An exposed β-strand poses an awkward chemical problem for a binder. Its backbone needs hydrogen-bond partners at the right distance and angle, while the side chains around it mix greasy surfaces with charges of both signs. Here the strand belongs to a transcriptional regulator, and the binder is a nanobody with three binding loops, CDR1, CDR2 and CDR3.

Target sequence: MKVKMYGSTDSVSSAKAQRWLDNHQLIYQFVDLDKKQLTREEVAELCHLENVYVERLFIVWSTAFKKIQSDFSSNGEEQLLLLCKKHHHLLRRPLIIIDDVLFVGYNERLLEELILQD

Starting nanobody: QVQLVESGGGVVQPGRSLRLSCAASGFTISDISTGWYRQAPGKQRELVARINPNGDTTNYADSVKGRFTISRDNSKNTMYLQMNSLKPEDTAVYYCAAPPPSSSSSASLHWGQGTQVTVSS

Modelled complex:
């Protein structure tokens, strides 16, 4: 089972998700969203998951996001790539990827159902 | 590419200690949860010890609690397993494990080649 979590220590939901992963004794990769820059591989991973779009990945209701929204001249994949490269601090957190399936935020019931199926 | 190289195994008498090392390359060990697994002859590979990315949460198999300690040195990108009070039932090949890299299509853990630990009188 391939497990990756994007999150931060400042996020209550990220801390809950990480505790859930640890309580299930999972081997996983953690990506700290408070780092200066995502790697090229991390940007590609987020942008090329199935059914991903700006409103699913980003805190679009925030004042910070609304301030930058008027600067975009593109839509869809190009906008998503730019946001991941330049504004990763506006990503929703946590983002949990299990076998290429994206979970946005911490939802213990959905995570438990995935473990039971696998 | 991701590589894991175990070392420090050997033949020891019961009650003695060994320290295993797992040198990692191709990723930063503090970005992952990592662990030690073991496989005795004719048995399935089992988790022995696990440490989370922050290093503040560890997990141990019941059979090794109080005797084994997982740790790591982030400056050397290396994980360790200190094995005290060794018993004959600890005899196995020991492996370190990492999550598969993002570029991998495999859902399987990434494994080292293993190091043999033999505890016999």
């Amino acid at each position: 089972m391939k497990v990756k979590m994007y999150g931060s220590t400042d996020s209550v939901s990220s801390a809950k998700a990480q505790r859930w992963l640890d309580n299930h004794q999972l081997i996983y990769q953690f990506v700290d969203l408070d780092k200066k820059q995502l790697t090229r591989e991390e940007v590609a991973e987020l942008c090329h998951l199935e059914n991903v779009y700006v409103e699913r990945l980003f805190i679009v209701w925030s004042t910070a996001f609304k301030k930058i929204q008027s600067d975009f001249s593109s839509n869809g994949e190009e906008q998503l790539l730019l946001l991941c490269k330049k504004h990763h601090h506006l990503l929703r957190r946590p983002l949990i990827i299990i076998d290429d399936v994206l979970f946005v935020g911490y939802n213990e019931r959905l995570l438990e159902e995935l473990i039971l199926q696998d | 590419q991701v590589q894991l190289v175990e070392s420090g195994g050997g033949v020891v008498q019961p009650g003695r200690s060994l320290r295993l090392s797992c040198a990692a390359s191709g990723f930063t060990i503090s970005d992952i949860s990592t662990g030690w697994y073991r496989q005795a002859p004719g048995k399935q590979r089992e988790l022995v010890a696990r440490i989370n990315p922050n290093g503040d949460t560890t997990n141990y198999a019941d059979s090794v609690k109080g005797r084994f300690t997982i740790s790591r040195d982030n400056s050397k990108n290396t994980m360790y397993l200190q094995m005290n009070s060794l018993k004959p039932e600890d005899t196995a090949v020991y492996y370190c494990a990492a999550p598969p890299p993002s570029s991998s299509s495999s859902a399987s853990l990434h494994w080292g080649q293993g190091t043999q630990v033999t505890v016999s009188s």

Every gain, loss and neutral effect below is a computational estimate, as is every structure, and none is measured. Numbering runs sequentially along each chain and follows no antibody scheme.

At the start, CDR1 pairs with the backbone of target Tyr28 and Phe30, and CDR2 gathers around target Asp22 on a neighbouring helix. CDR3 covers target Ile27 and reaches the target's N-terminal Met1 and Lys2. Each step makes its swaps in the best design so far.

Step 1 is Pro101Leu+Ser108Phe in CDR3, where Pro101 only grazes target Lys2 and Ser108 has no lasting contact. The variant is predicted to lose much of its affinity, and it has no reliable placement on the target. Losing proline's rigidity or adding bulky side chains may reshape the loop.

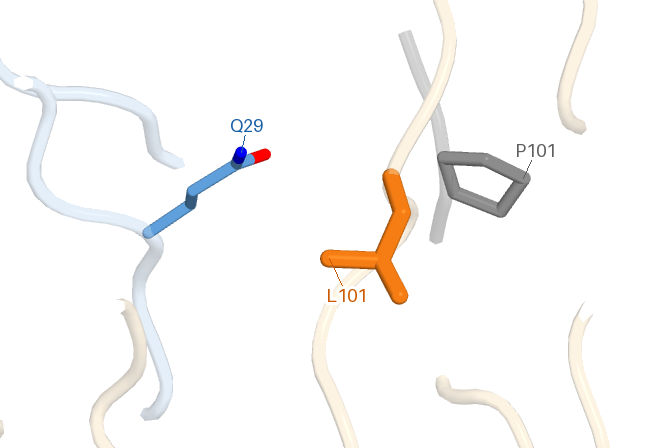
Pro101Leu near target Gln29, with the old side chain gray, the new one orange and target residues blue. Throughout, dashed lines are the polar contacts of just the one model drawn; the text follows the consensus of the predictions, so the two can differ.

Step 2 is Asn52Ser+Ser106Leu. Asn52 in CDR2 rests against target Asp22 and hydrogen-bonds to it, while Ser106 in CDR3 brushes target Lys2. Grafting the pair onto the starting design greatly loosens its modelled grip. No clear binding position emerges, and this step alone cannot separate the effects of the two swaps.

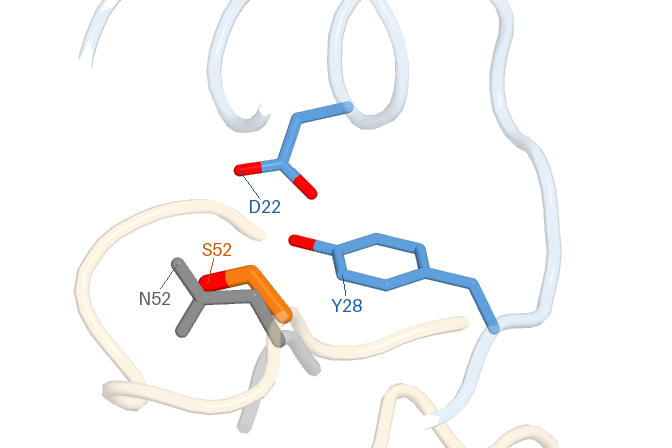
Asn52Ser beside target Asp22 and Tyr28.

Step 3 is Asp31Met+Arg50Asn. Asp31 in CDR1 pairs backbone to backbone with target Phe30. Arg50 in CDR2 forms a salt bridge with target Asp22, hydrogen-bonds to its backbone, and lies against target Gln25 and Ile27. Introduced into this binder, the pair is a large predicted setback, with no convincing complex. Asparagine has neither arginine's charge nor its reach, which is a plausible cause, although Met31 may contribute.

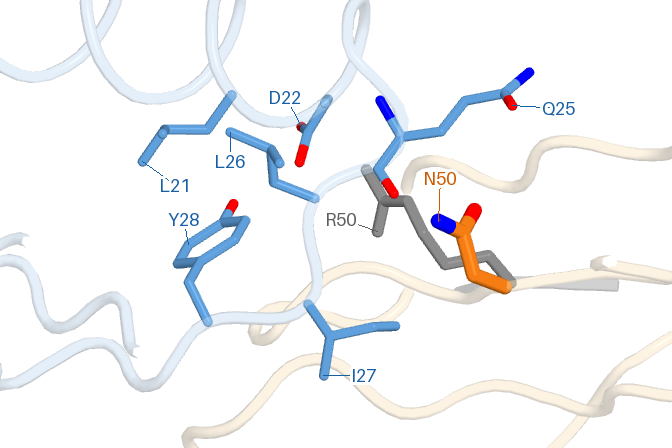
Arg50Asn facing target Asp22, Gln25, Leu26 and Ile27.

Step 4 is Ser33Tyr+Leu109Phe. Ser33 in CDR1 sits against target Tyr28 and pairs with its backbone, while its hydroxyl bonds to the backbone of target Leu26 and Tyr28. Leu109 in CDR3 touches target Ile27. If these swaps are made, the binder is expected to bind far worse, and its position becomes uncertain. A ring at position 33 probably cannot fit where the backbones run so close, though Phe109 is not tested alone.

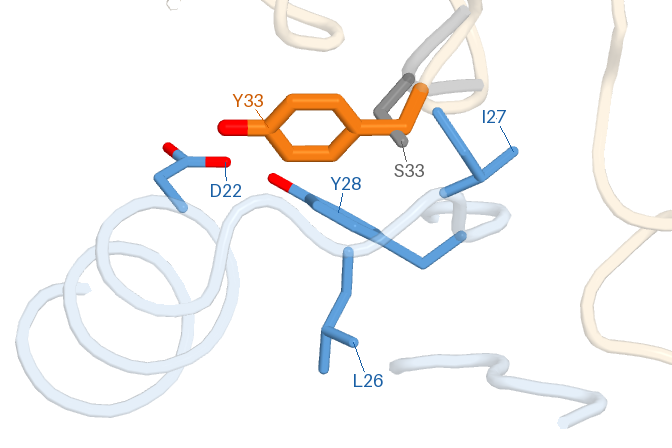
Ser33Tyr laid onto the earlier pose, with target Asp22, Leu26, Ile27 and Tyr28.

Step 5 is the single swap Ser102Asp. This CDR3 serine hydrogen-bonds to target Lys4 and, through its backbone, to target Lys2. The variant is predicted to lose a great deal of affinity and finds no settled position. An acid looks attractive beside lysines, but target Glu45 is also close and may repel it.

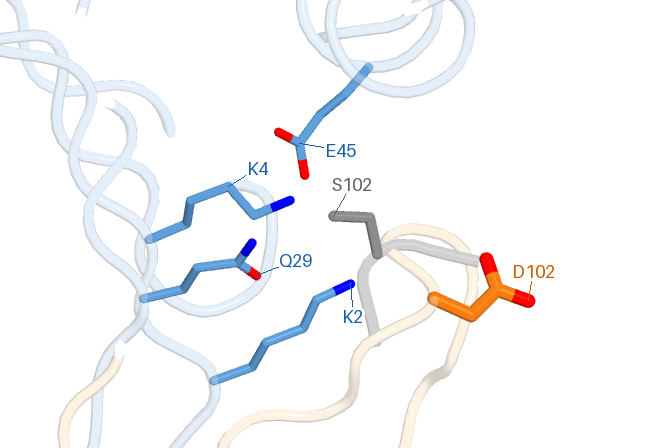
Ser102Asp among target Lys2, Lys4, Gln29 and Glu45.

Step 6 is Ile32Leu+Ser102Asp, which adds a swap at the CDR1 residue lying against target Gln29. Grafting both onto the starting design sharply weakens the computed grip and leaves the complex undefined. Ser102Asp is enough for such a loss, so the step shows only that Leu32 does not rescue it.

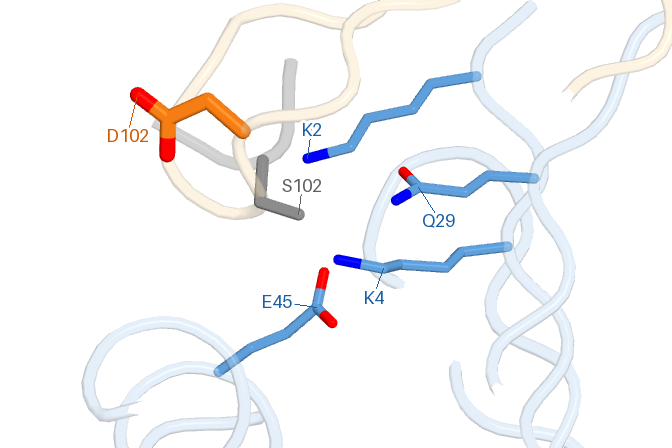
Ser102Asp with target Lys2, Lys4, Gln29 and Glu45 around it.

Step 7 is Ile32Val+Asn52Ser, shortening the side chains that meet target Gln29 and Asp22, respectively. In this binder, the change is predicted to be about neutral, and it is not kept. Val32 still rests on target Gln29, while Ser52 loses the hydrogen bond and only skims target Asp22 and Tyr28. That bond appears dispensable, which points to Ser106Leu as the likelier trouble in step 2.

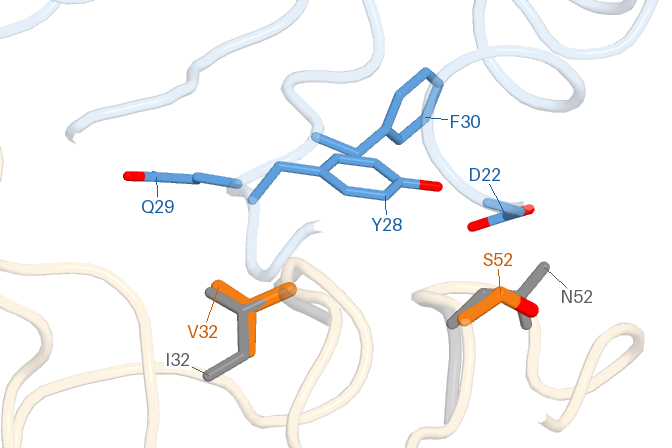
Ile32Val+Asn52Ser against target Asp22, Tyr28, Gln29 and Phe30.

Step 8 is Ile32Asp+Ala98Phe. Ile32 leans on target Gln29, and Ala98 at the base of CDR3 hardly reaches target Ile27. With these swaps, the binder is expected to bind much worse, and no dependable arrangement appears. A partly buried charge at position 32 or a crowded ring at position 98 could each be responsible.

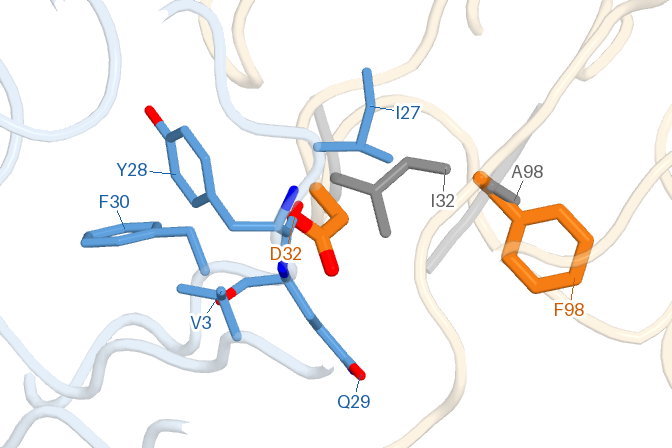
Ile32Asp+Ala98Phe laid onto the earlier pose, near target Val3 and Ile27 through Phe30.

Step 9 is Thr34Ser+Ala107Ser. Thr34 in CDR1 lightly touches target Ile27, and Ala107 in CDR3 shares a backbone hydrogen bond with target Met1. The variant is predicted to gain affinity and becomes the best design so far. Both serines keep the old contacts, and the binder's framework residue Tyr37 now settles against target Ile27. Removing threonine's methyl group may let the surfaces fit more closely, but neither swap can be credited alone.

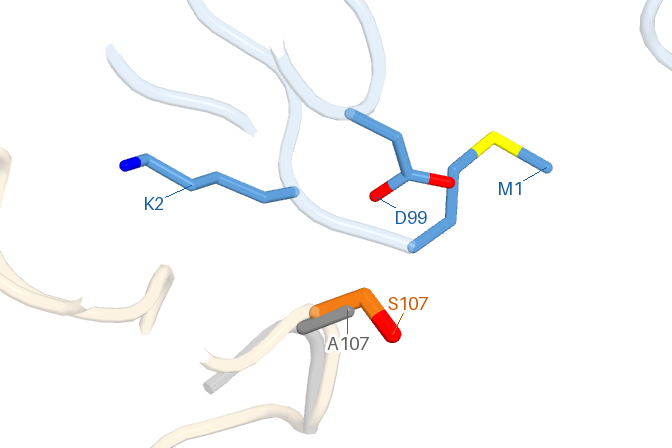
Ala107Ser near target Met1, Lys2 and Asp99.

Step 10 is Ser33Phe+Ser107Ile, at residues whose backbones pair with target Tyr28 and Met1, respectively. Grafting these onto the new best design greatly loosens its predicted grip, leaving no trustworthy placement. This second aromatic residue at position 33 strengthens the suspicion of crowding, although the branched Ile107 may also disturb CDR3.

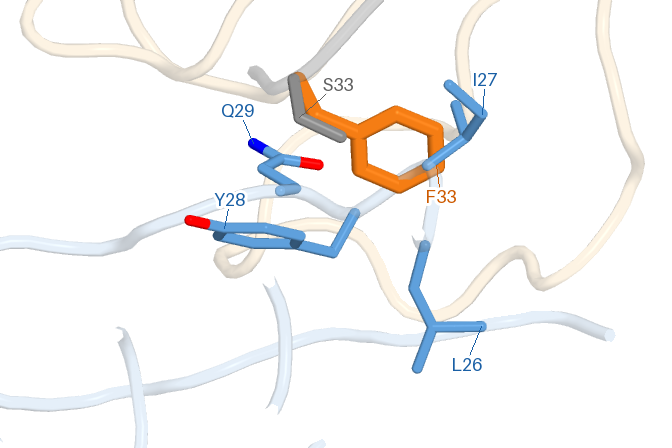
Ser33Phe laid onto the earlier pose, against target Leu26 through Gln29.

Step 11 is Ser34Asp+Asn59Ser. Ser34 grazes target Ile27, and Asn59 in CDR2 lies against target Gln25. Introduced together, the swaps are a major setback for computed binding, and the new contacts cannot be assigned. A carboxylate beside the target's hydrophobic Ile27 would probably shed water without compensation, and the shorter Ser59 may give up useful packing.

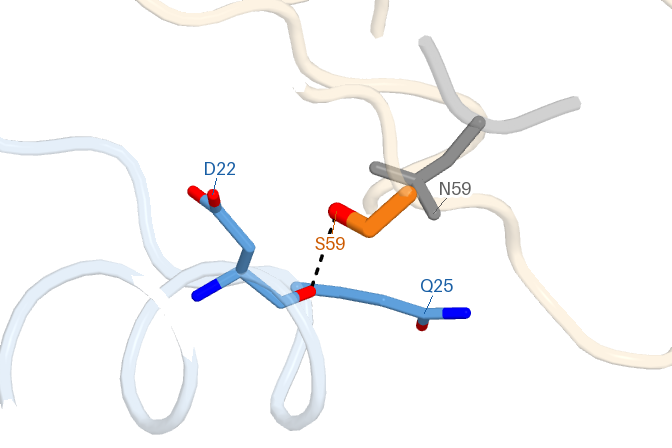
Asn59Ser beside target Asp22 and Gln25.

Step 12 is Ser33Ala alone, which removes the hydroxyl that bonds to the backbone of target Leu26 and Tyr28. If this swap is made, the binder is predicted to bind better, and it is carried forward. Ala33 keeps both the backbone pairing and the packing with target Tyr28. In this design, binder Arg50 hydrogen-bonds to the backbone of target Leu26. The hydroxyl's bonds may not have repaid the cost of burying it, whereas a methyl group fits the narrow space without needing a partner.

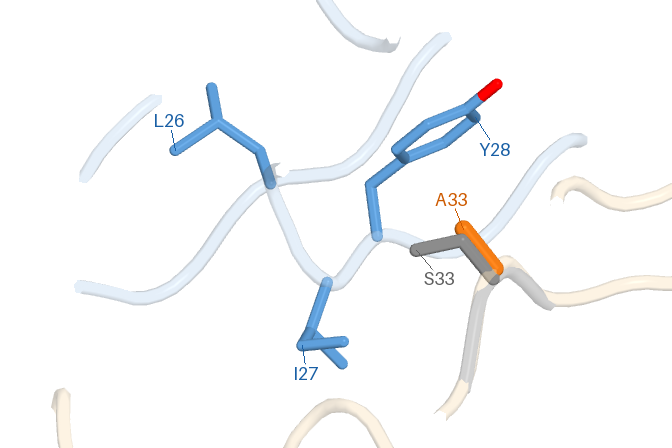
Ser33Ala against target Leu26, Ile27 and Tyr28.

Step 13 is Arg50Asn+Thr57Gly in CDR2. Arg50 holds its salt bridge to target Asp22 and stretches along target Gln25, Leu26 and Ile27, while Thr57 only brushes target Asp22. The variant is predicted to lose much of its affinity, with no clear way of docking. Loss of the arginine is again the likely cause, though glycine could also make the loop too flexible.

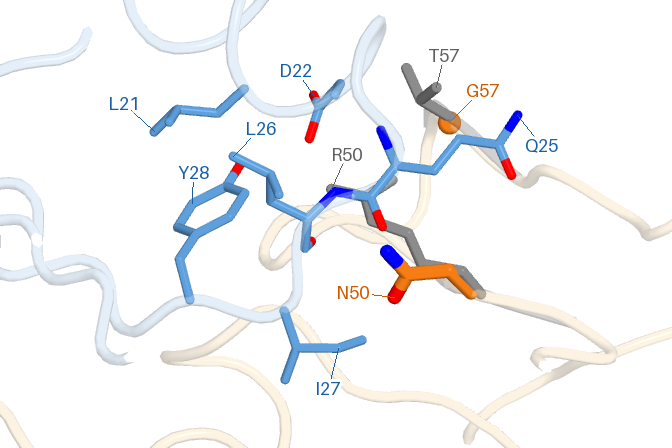
Arg50Asn+Thr57Gly laid onto the earlier pose, near target Asp22 and Gln25 through Tyr28.

Step 14 is Asp31Ile+Arg50Asn, replacing the same arginine along with the backbone partner of target Phe30. Grafting them onto the best design so far severely weakens the modelled grip, and the complex is again unresolved. Arg50Asn has now fared badly with three different companions, which strongly implicates it even without a single-swap test.

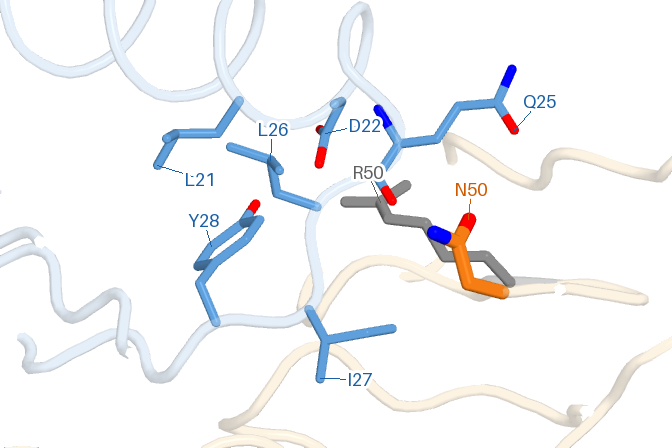
Arg50Asn laid onto the earlier pose, facing target Leu21, Asp22 and Gln25 through Tyr28.

Step 15 is Asn59Ser+Ser102Tyr. Asn59 rests on target Gln25, and Ser102 hydrogen-bonds to target Lys2 and Lys4. Introduced into this binder, the pair is a predicted setback. Ser59 scarcely reaches target Gln25, and Tyr102 leaves the lysines to lie against target Glu41 and Glu45. The ring's new contacts apparently do not make up for what is lost at the two positions.

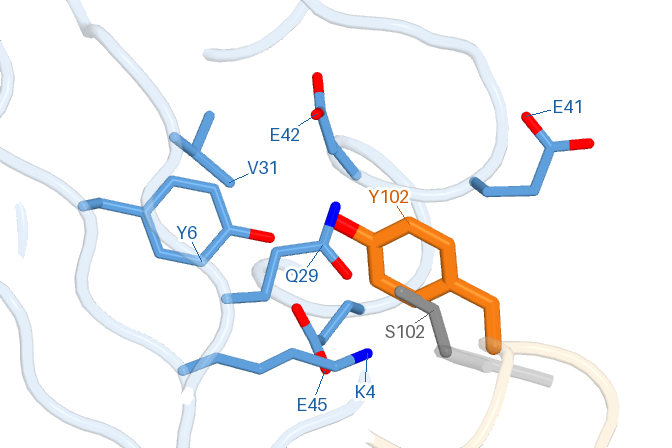
Ser102Tyr near target Lys4, Tyr6, Glu41, Glu42 and Glu45.

Step 16 is Asn59Met+Ala97Tyr. Asn59 meets target Gln25, while Ala97 at the start of CDR3 makes only a glancing contact with target Ile27. If both swaps are made, the binder is expected to bind far worse, and it has no credible position. Tyrosine may be too large for the base of the loop, but an effect of Met59 cannot be excluded.

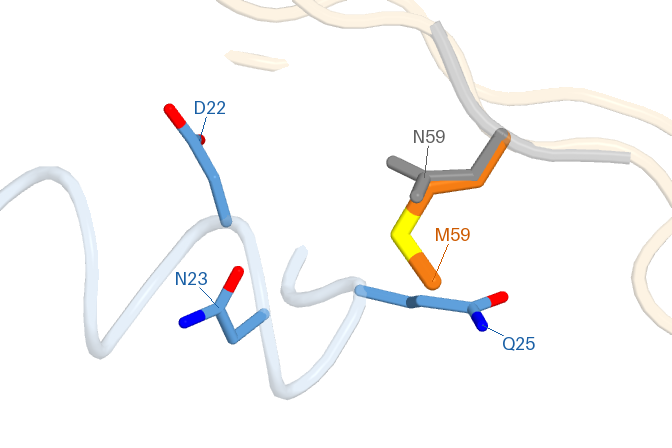
Asn59Met laid onto the earlier pose, beside target Asp22, Asn23 and Gln25.

Step 17 is Ser34Thr+Ser104Met. Ser34 skims target Ile27, and the backbone of Ser104 in CDR3 hydrogen-bonds to target Lys2. The variant is predicted to lose affinity. Thr34 touches target Ile27 just as lightly, while Met104 makes no persistent contact. The loss may come from undoing part of step 9, from giving up the backbone bond with nothing in return, or from both.

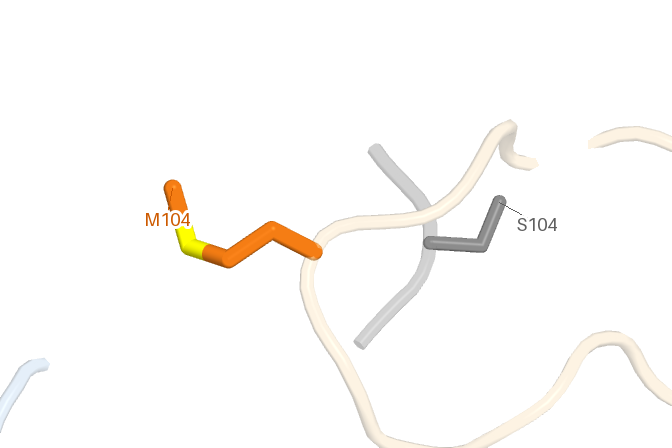
Ser104Met, with no target residue close enough to be drawn.

Step 18 is Ile32Val+Ser103Leu. Ile32 lies against target Gln29, and Ser103 in CDR3 has no regular partner on the target. Grafting the pair onto the best design so far improves its predicted grip, and both swaps are kept. Val32 preserves the old contact. Leu103 nestles among target Lys2, Lys4, Glu45 and Ile97, and its backbone bonds to target Lys2.

The rest of the loop trades contacts. The hydrogen bonds from binder Ser102, Ser104 and Ser107 to target Lys4, Lys2 and Met1, respectively, disappear. Binder Ser105 now bonds through its backbone to target Lys2, and binder Ser108 rests on target Met1. Since Ile32Val was part of a neutral pair in step 7, leucine is the likelier source of the gain, though it is not isolated. Target Ile97 and the carbon stems of the charged side chains seem to offer it a hydrophobic seat.

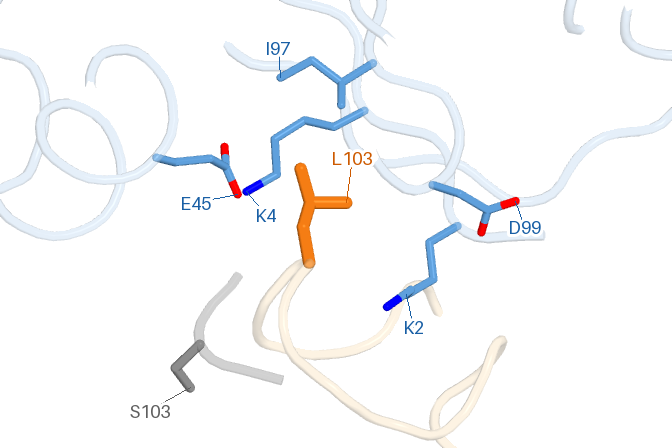
Ser103Leu among target Lys2, Lys4, Glu45, Ile97 and Asp99, with the old binder laid onto the new pose.

Step 19 is Asp31Glu+Ala33Arg, at the CDR1 residues that pair with the backbone of target Phe30 and Tyr28. In this binder, the change is a large predicted setback, yields no reliable complex and is dropped. Like the aromatic residues before it, arginine is probably too big for position 33, although Glu31 may share the blame.

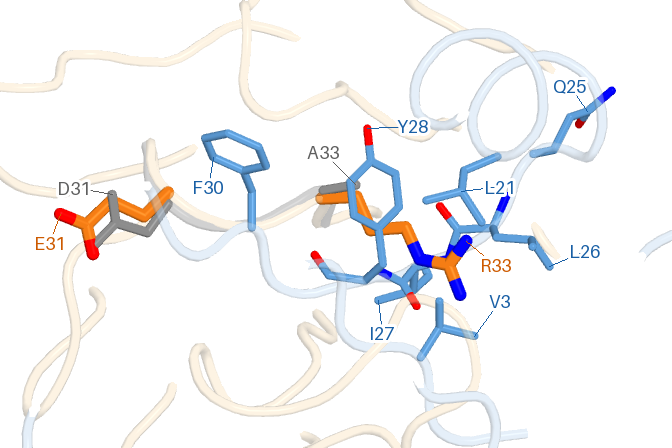
Asp31Glu+Ala33Arg laid onto the earlier pose, near target Gln25 through Tyr28 and Phe30.

The best design overall comes from step 18 and carries Ile32Val+Ser33Ala+Thr34Ser+Ser103Leu+Ala107Ser. It is predicted to bind far better than the starting nanobody, and its interface is modelled with confidence.

Final nanobody: QVQLVESGGGVVQPGRSLRLSCAASGFTISDVASGWYRQAPGKQRELVARINPNGDTTNYADSVKGRFTISRDNSKNTMYLQMNSLKPEDTAVYYCAAPPPSLSSSSSLHWGQGTQVTVSS

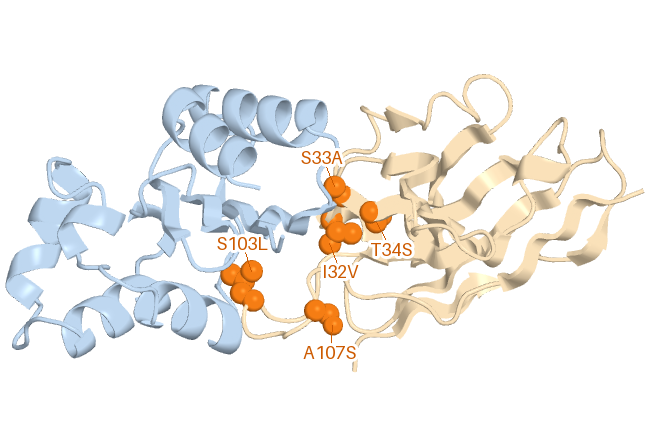
The final complex, with the target pale blue, the binder pale orange and the side chains that differ from the start as orange spheres.

For this target, the predictions favor a binder that lies close along the exposed strand, with the backbone of positions 31 and 33 paired to target Phe30 and Tyr28. Position 33 does best with alanine, position 32 accepts valine or isoleucine against target Gln29, and the better designs have serine at position 34. Binder Tyr37, Pro99 and Leu109 cover target Ile27, while binder Pro53 meets target Tyr28 and Phe30.

On one side of this core, the predictions favor a long, positive arginine at position 50 for target Asp22 and keep asparagine at position 59 against target Gln25. The hydrogen bond from position 52 seems optional. On the other side, they favor a hydrophobic leucine at position 103, reaching toward target Ile97 from a loop of small residues that follows the target's N-terminus.

The predictions argue most directly against aspartate at position 102. On the weaker evidence of paired swaps, they also discourage bulk at positions 33, 97 and 98, acids at positions 32 and 34, shortening Arg50, and large side chains at the CDR3 positions around Leu103.